Q: The target is a DUF2384 domain-containing protein: MADNDMTGIERTAIEWLETMRAEDRWNLTMDEMCVLLAASKDQYKTWLELASDEVDFELDEDTLMRASLLAGVHKALALTSPSGQEYAFFNRASKASPFDGRTAKELLLDEPSIEQLFLVRNYFGSRM

The starting antibody Fv, numbered sequentially along its heavy (HC) and light (LC) chains, is: VH: EVQLQQSGAELVRPGASVKLSCTASGFDFDYYLMHWVKQRPEQGLEWIGRILALVGFTEYDPSFQGKATITADTSSNTAYLELSSLTSEDTAVYYCTRNLGISGRPLAYWGQGTSVTVSS VL: DIQMTQSPASLSASVGETVTITCRASGNIKNKLAWYQQKQGKSPQLLVYNANTLADGVPSRFSGSGSGTQYSLKINSLQPEDFGSYYCQHSLFLKPITFGGGTKLEVK

Predicted structure:
Amino acid sequence: MADNDMTGIERTAIEWLETMRAEDRWNLTMDEMCVLLAASKDQYKTWLELASDEVDFELDEDTLMRASLLAGVHKALALTSPSGQEYAFFNRASKASPFDGRTAKELLLDEPSIEQLFLVRNYFGSRM
Amino acid sequence: EVQLQQSGAELVRPGASVKLSCTASGFDFDYYLMHWVKQRPEQGLEWIGRILALVGFTEYDPSFQGKATITADTSSNTAYLELSSLTSEDTAVYYCTRNLGISGRPLAYWGQGTSVTVSS
Amino acid sequence: DIQMTQSPASLSASVGETVTITCRASGNIKNKLAWYQQKQGKSPQLLVYNANTLADGVPSRFSGSGSGTQYSLKINSLQPEDFGSYYCQHSLFLKPITFGGGTKLEVK
């Protein structure tokens, strides 16, 4: 059975991230998504074109880790939020450290380090 | 072998909710988009939405926003479709289906369907 | 959103005939089109994807063609098992999935 190969996982990740940029989801501009991924706008556009054409590509280690951590943030919110609220909670201000009155979006755009992504993912994951 | 086994037929009253299940085997469940499709008696196919369990990502056709909720349980390899505020328009067969590949988009594998009948 | 217009809605034919079903998209779908067969009382089955690629196990009497906004499914030398309903569906990246309205192929 040929259907278990992992070909296309990068393409699927990019499709998911582009969908999450929507105004009713994370509400990120392309520039903001690129900040979170440590990627240039030209790189991101190229990945979208390759995914659309069903052409494989690789993400560098840093960008792959960032995408994985963002997926972990969303997974934690999807598991712990009331149905339909998981996107709103990404944009909900929290007084808890490390947010200190900011939303996850604001915090991560202000401080887009892998360490900060870990802290945010772990914060939401601990509430599971 | 890829298999999608759906839950049994449902007879429900208007205004109630129902939750259908689709248990997958033969592939790495988390990595594939799982879809739900509606077919009213003697009518065509309507895409409801999809889920990628790996990240908890869902997407719905606009006409099913607020009607349908798609979830998944990775520990049991099961996708769910919940339909709320049922009316006679929700009487249909509901299919779960999987993409051909992780990134391929044609709907290559189909469950056997679950019949939902909403009776007054 | 891309709308799919499928024709004819129903078609009567005899075993051995050749039939063609068409599907028109409201915008260019770049050959990202699939065809499905649904026999009475059964789940749909994938026949063709990417406009002209036969799915595994599909007989060669089925063929898909087209580009841009116009696509066709051709069935040469109909067999008794070919009667049922046929649906087109686009699979364009980042667009909501939609199906055509279907074509019911009946024995004459």
């Amino acid at each position: 059975m040929a259907d278990n190969d992992m070909t296309g996982i990068e393409r699927t990740a990019i499709e998911w991230l582009e969908t999450m940029r929507a105004e009713d989801r994370w509400n990120l501009t392309m520039d903001e998504m690129c900040v979170l991924l440590a990627a240039s706008k030209d790189q991101y556009k190229t990945w979208l074109e390759l995914a659309s054409d069903e052409v494989d590509f690789e993400l560098d280690e840093d960008t792959l880790m960032r995408a994985s951590l963002l997926a972990g943030v969303h997974k934690a919110l999807a598991l712990t939020s009331p149905s339909g609220q998981e996107y709103a909670f990404f944009n909900r201000a929290s007084k808890a450290s490390p947010f200190d009155g900011r939303t996850a979006k604001e915090l991560l755009l202000d401080e887009p380090s892998i360490e900060q992504l870990f802290l945010v993912r772990n914060y939401f994951g601990s509430r599971m | 072998e890829v298999q999608l086994q759906q839950s049994g037929a449902e007879l429900v009253r208007p205004g109630a909710s129902v939750k259908l299940s689709c248990t997958a085997s033969g592939f790495d469940f988390d990595y594939y988009l799982m879809h739900w499709v509606k077919q009213r008696p003697e009518q065509g196919l309507e895409w409801i939405g999809r889920i990628l369990a790996l990240v908890g990502f869902t997407e719905y056709d606009p006409s099913f926003q607020g009607k349908a909720t798609i979830t998944a349980d990775t520990s049991s390899n099961t996708a769910y479709l919940e339909l709320s505020s049922l009316t006679s328009e929700d009487t249909a067969v509901y299919y779960c289906t999987r993409n051909l590949g992780i990134s391929g988009r044609p709907l290559a594998y189909w469950g056997q369907g679950t019949s939902v009948t909403v009776s007054s | 959103d891309i709308q799919m217009t499928q024709s004819p809605a129903s078609l009567s034919a005899s075993v051995g005939e050749t039939v063609t079903i068409t599907c028109r998209a409201s915008g260019n779908i770049k050959n990202k089109l699939a065809w499905y067969q649904q026999k009475q009382g059964k789940s749909p089955q994938l026949l063709v994807y990417n406009a002209n690629t036969l799915a595994d196990g599909v007989p060669s009497r089925f063929s898909g063609s087209g580009s841009g906004t116009q696509y066709s499914l051709k069935i040469n030398s109909l067999q008794p098992e070919d009667f049922g309903s046929y649906y087109c569906q686009h699979s364009l990246f980042l667009k909501p999935i939609t199906f055509g309205g279907g074509t019911k192929l009946e024995v004459k």

A: All structures and binding outcomes here are computed predictions, not measurements.

Q: Trial 1 is HC Val55Leu/Phe57Tyr/Ser103Leu. In CDR-H2, Val55 rests against target Trp16 and Ala71, and Phe57 against Trp16 and Thr19. In CDR-H3, Ser103 meets target Gly8 and hydrogen-bonds to Arg11. Is this favourable for binding?

A: It is predicted to be unfavourable. No reliable pose emerges, so crowding by the larger side chains is only a possibility.

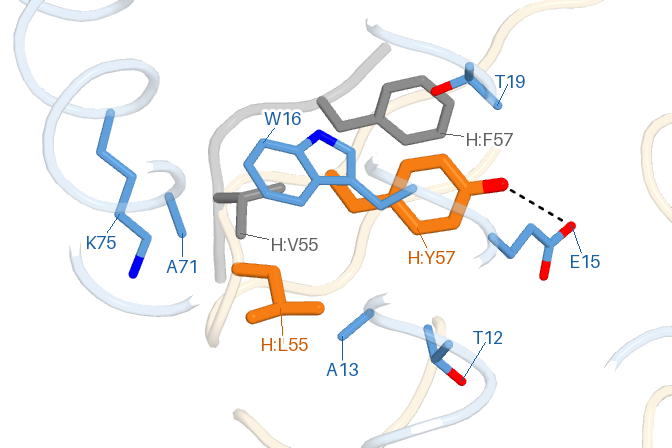
HC Val55Leu/Phe57Tyr near target Trp16, Thr19 and Ala71, with old side chains gray, new ones orange and target residues blue. The close-ups each come from a single predicted structure, whose polar contacts are dashed; the description keeps to bonds found in a majority of the models.

Q: Trial 2 is HC Phe27Gln/Ile102Met. Phe27 in CDR-H1 grazes target Asn4, while Ile102 in CDR-H3 lies against target Met6 and Ile9, its backbone hydrogen-bonded to Thr12. What happens to affinity?

A: Predicted affinity falls sharply, and the binder cannot be placed with confidence. Phe27 may support its own loop, or flexible methionine may fit less well than branched isoleucine.

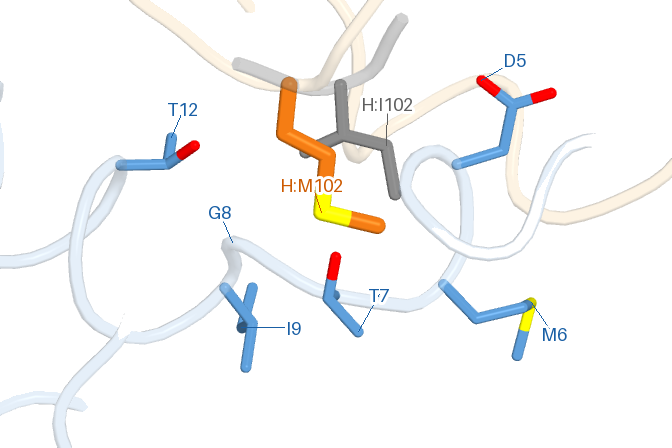
HC Ile102Met near target Met6, Ile9 and Thr12.

Q: Trial 3 is HC Leu52His, at a CDR-H2 residue that only brushes target Thr12. Would it mature affinity?

A: No, it severely erodes modelled affinity and leaves the pose uncertain. So light a contact hardly explains that; perhaps leucine shapes the loop in a way polar histidine cannot.

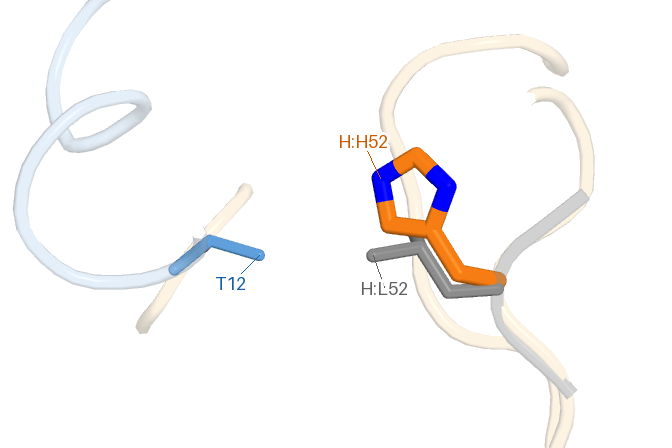
HC Leu52His beside target Thr12.

Q: Trial 4 joins HC Phe57Arg/Arg105Lys with LC Phe93Ile. Phe57 contacts target Trp16 and Thr19, Arg105 forms a salt bridge with target Glu15, and Phe93 in CDR-L3 covers target Glu15, Leu48, Ala51 and Ser52. Favourable or unfavourable?

A: Strongly unfavourable in the prediction, with no dependable pose. Removing two aromatic rings probably costs packing, though the altered salt-bridge partner could also matter.

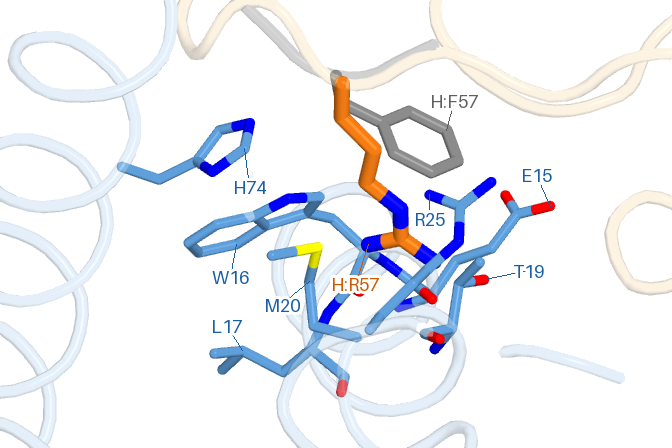
HC Phe57Arg, laid onto the earlier design's pose, near target Trp16, Thr19 and Met20.

Q: Trial 5 is HC Thr58Asp/Ile102Val. The Thr58 backbone hydrogen-bonds to target Arg25, and Ile102 engages target Met6, Ile9 and Thr12. What does this do to affinity?

A: Computed affinity stays about level, so the starting design remains the current lead. Asp58 hydrogen-bonds to target His74 and, through its backbone, Trp16, while Val102 only skims target Met6 and Thr7. LC Leu94 gains a backbone hydrogen bond to target Glu15, and HC Gly56 loses one to His74. Gains and losses may cancel.

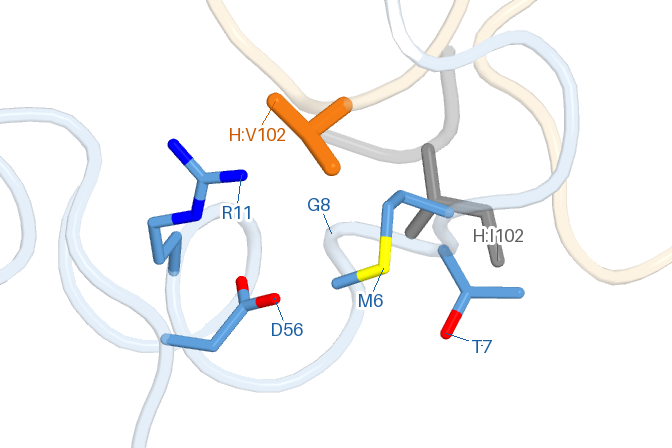
HC Ile102Val near target Met6 and Thr7, with the old binder laid onto the new pose.

Q: Trial 6 is HC Val55His, replacing the valine against target Trp16 and Ala71. Is that an affinity-maturing swap?

A: No, expected affinity drops steeply, and no trustworthy pose is found. A bulkier, polar ring probably suits this hydrophobic spot poorly.

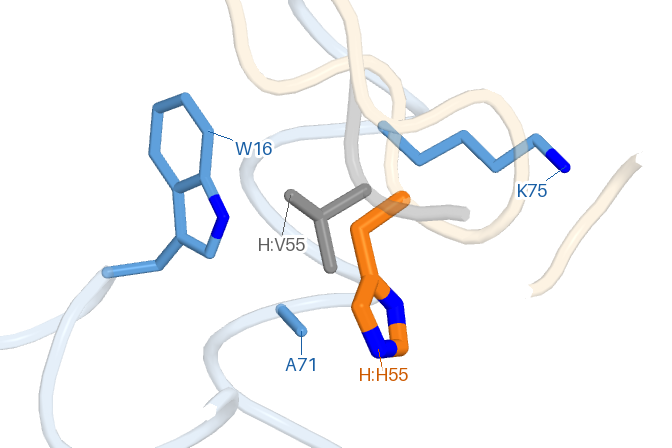
HC Val55His among target Trp16, Ala71 and Lys75.

Q: Trial 7 combines HC Asp28Asn with LC Asn50Asp/Pro96Leu. Asp28 in CDR-H1 grazes target Asn4, Asn50 in CDR-L2 grazes target Glu54, and Pro96 in CDR-L3 has no lasting target contact. Is the combination favourable?

A: It is predicted to be highly favourable and becomes the current lead. Asn28 and Leu96 add no contacts, and Asp50 puts a like charge near target Glu54. HC Phe57 gains target Met20, and the LC Leu94 backbone bonds to target Glu15, but HC Arg50 and Thr58 lose their links to target Glu15 and Arg25, respectively. These contacts do not readily explain so large a gain.

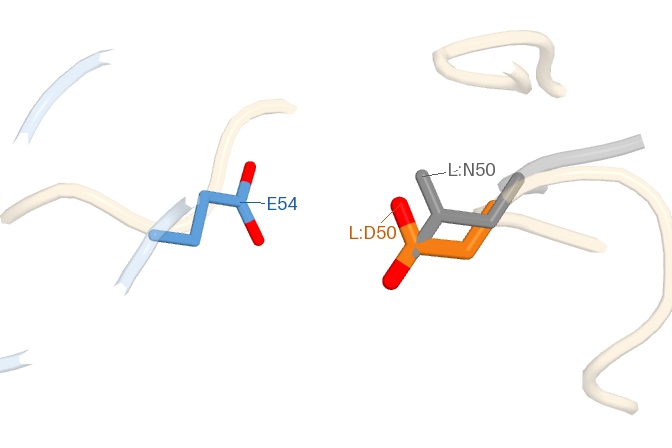
LC Asn50Asp beside target Glu54.

Q: Trial 8 is HC Leu54Phe/Ile102Ala. Leu54 in CDR-H2 lightly touches target Lys75, and Ile102 sits against target Met6 and Ile9. How does affinity respond?

A: Modelled affinity declines. Phe54 only brushes target Ala71 and Lys75. Ala102 keeps the backbone bond to target Thr12 but loses the hydrophobic packing, which may outweigh a new contact between HC Leu52 and Thr12.

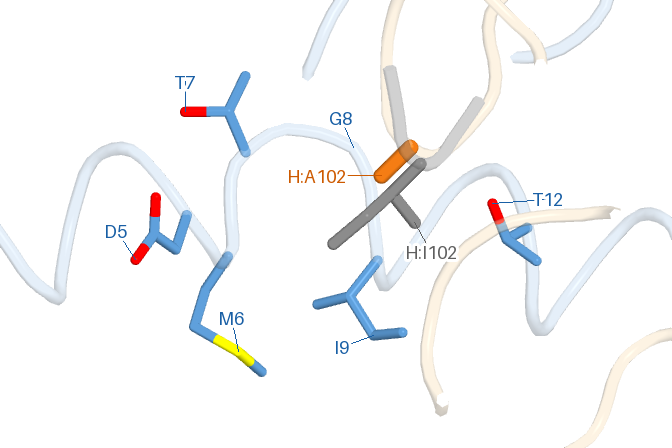
HC Ile102Ala near target Met6, Ile9 and Thr12.

Q: Trial 9 is LC Asp50Asn, reverting the aspartate near target Glu54. Would this mature affinity?

A: Yes, predicted affinity improves, making this the current lead. Asn50 makes only faint contact with Glu54, so relief of charge repulsion is the likely reason. The gain in trial 7 then presumably comes from HC Asp28Asn, LC Pro96Leu or both.

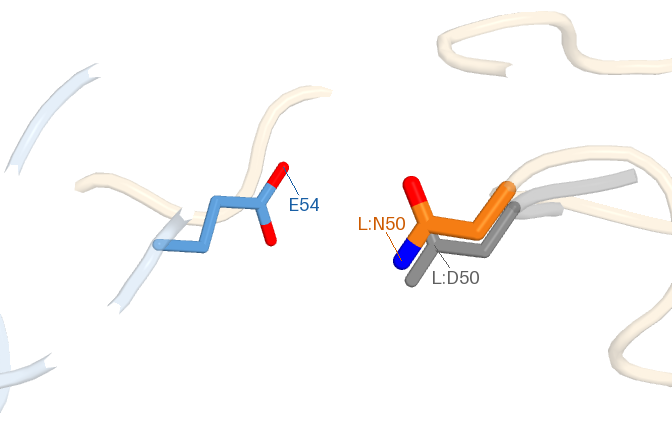
LC Asp50Asn beside target Glu54.

Q: Trial 10 is HC Val55Ile/Ile102Arg. Val55 contacts target Trp16 and Ala71 and shares a backbone hydrogen bond with Lys75; Ile102 still engages target Met6, Ile9 and Thr12. Favourable or unfavourable?

A: Very unfavourable, as computed. Ile55 keeps its packing without the backbone bond, and Arg102 trades isoleucine's contacts for a hydrogen bond to the target Thr7 backbone. HC Phe57 loses target Met20 and Arg25, HC Arg50 regains target Glu15, and a backbone bond to target Lys75 shifts from HC Ala53 to Leu54. A charge at the hydrophobic Met6 and Ile9 patch is a plausible cause.

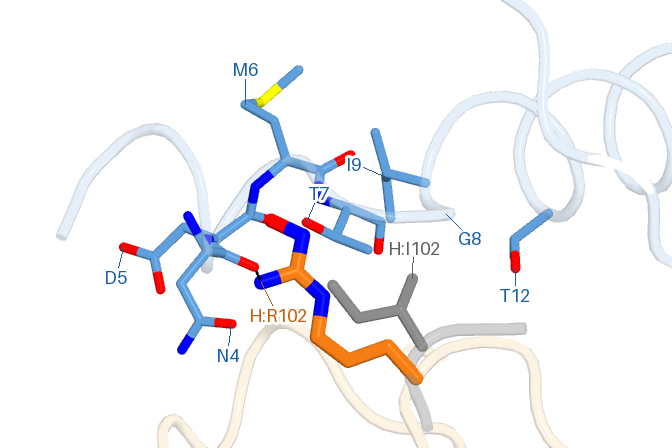
HC Ile102Arg near target Met6, Thr7 and Ile9.

Q: Trial 11 is HC Tyr31Phe/Leu33Tyr in CDR-H1. Tyr31 leans on target Met6 and Ile9, while Leu33 has no consistent target contact. What does the pair do to affinity?

A: It raises predicted affinity and is carried into the current lead. Phe31 keeps the same packing, and Tyr33 just reaches target Thr12, Glu15 and Trp16. HC Arg50 recovers its salt bridge to Glu15 as LC Leu94 loses its backbone bond there. A less polar ring at 31 or better filling at 33 could be responsible.

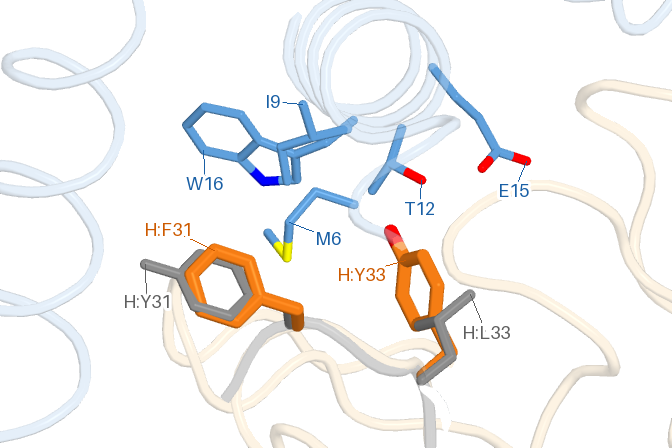
HC Tyr31Phe/Leu33Tyr near target Met6, Ile9, Thr12, Glu15 and Trp16.

Q: Trial 12 is HC Phe31Met/Thr58His. Phe31 lies on target Met6 and Ile9, and Thr58 now grazes target Tyr87. Does this count as maturation?

A: No, it erodes expected affinity. Met31 keeps the same partners, His58 skims target Glu86 and Tyr87, and HC Val55 loses its packing against target His74. That loss, or exchanging a rigid ring for a flexible chain, may account for it.

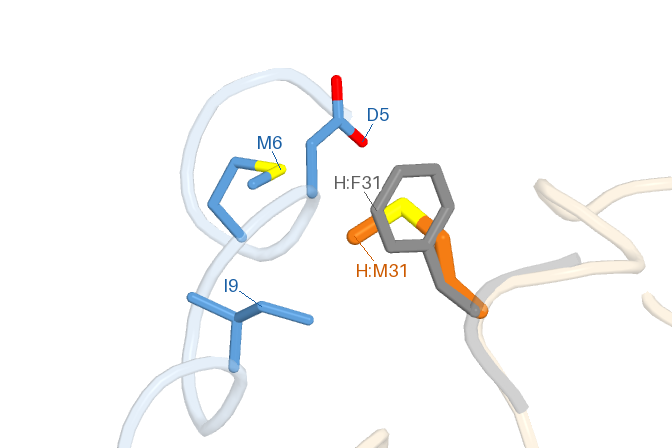
HC Phe31Met near target Asp5, Met6 and Ile9.

Q: Trial 13 pairs HC Gly56Asp with LC Phe93Val. Gly56 brushes target His74, Lys75 and Ala78, while Phe93 covers target Glu15, Leu48, Ala51 and Ser52. Is this favourable for binding?

A: It is predicted to be strongly unfavourable, with no credible pose. As in trial 4, a smaller residue at LC 93 may leave a gap, but replacing glycine could also strain CDR-H2.

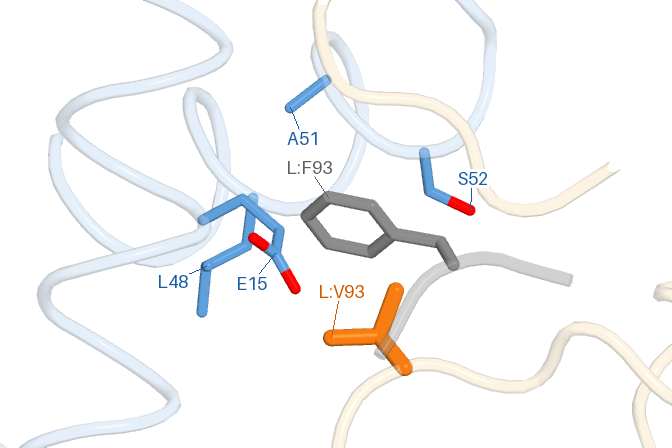
LC Phe93Val among target Glu15, Leu48, Ala51 and Ser52.

Q: Trial 14 is HC Val55Ile alone. Val55 meets target Trp16, Ala71 and His74 and bonds to the Lys75 backbone. What happens to affinity?

A: Modelled affinity is essentially unchanged, and the current lead stands. Ile55 keeps the packing but loses the backbone bond, while HC Phe57 gains target His74. This tolerance points to Ile102Arg as the main problem in trial 10, although the surrounding design differs.

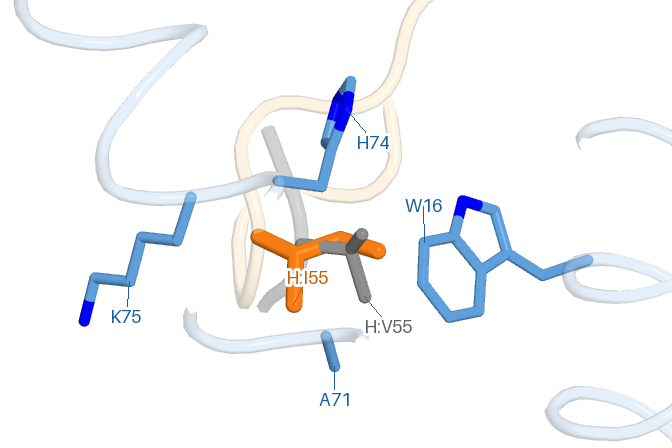
HC Val55Ile among target Trp16, Ala71, His74 and Lys75.

Q: Trial 15 is HC Phe31Leu/Leu100Val. Phe31 contacts target Met6 and Ile9, and Leu100 in CDR-H3 has no stable target partner. Would these swaps mature affinity?

A: No, predicted affinity stays flat, and neither is kept. Leu31 holds Met6 but loses Ile9, and Val100 still lacks a steady contact. A ring at 31 therefore seems dispensable.

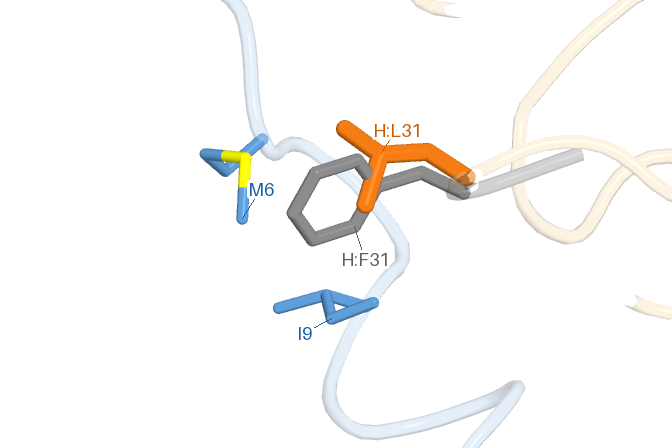
HC Phe31Leu near target Met6 and Ile9.

Q: Which design is best overall?

A: The design from trial 11, predicted to bind far better than the start, carries HC Asp28Asn/Tyr31Phe/Leu33Tyr and LC Pro96Leu: VH: EVQLQQSGAELVRPGASVKLSCTASGFNFDFYYMHWVKQRPEQGLEWIGRILALVGFTEYDPSFQGKATITADTSSNTAYLELSSLTSEDTAVYYCTRNLGISGRPLAYWGQGTSVTVSS VL: DIQMTQSPASLSASVGETVTITCRASGNIKNKLAWYQQKQGKSPQLLVYNANTLADGVPSRFSGSGSGTQYSLKINSLQPEDFGSYYCQHSLFLKLITFGGGTKLEVK

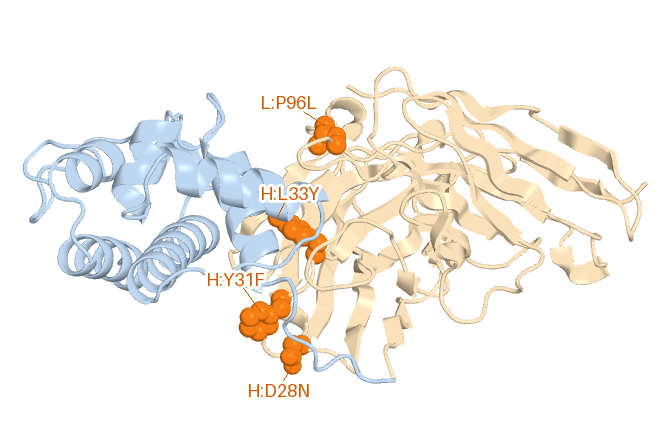
The final complex, with the target pale blue, the binder pale orange and side chains that differ from the start as orange spheres.

Q: What does this target want from a binder?

A: The predictions favour hydrophobic packing bordered by complementary charges. HC Phe31 and Ile102 cover target Met6 and Ile9. Valine or isoleucine at HC 55 fits target Trp16, Ala71 and His74, beside aromatic HC Phe57 on Trp16, Met20 and Arg25. Aromatic LC Phe93 covers target Leu48, Ala51 and Ser52, and small, polar HC Ser103 bonds to target Arg11.

Target acids pair with basic residues: Asp3 with HC Arg98, Glu15 with HC Arg50 and Arg105, and Glu54 with LC Lys32. The predictions also favour HC Asn28 with LC Leu96, and HC Phe31 with Tyr33, without separating either pair.

They argue against histidine at HC 52 or 55 and aspartate at LC 50. Less certainly, since these come from combined swaps, they discourage alanine, methionine or arginine at HC 102 and replacing HC Gly56, HC Phe57 or LC Phe93.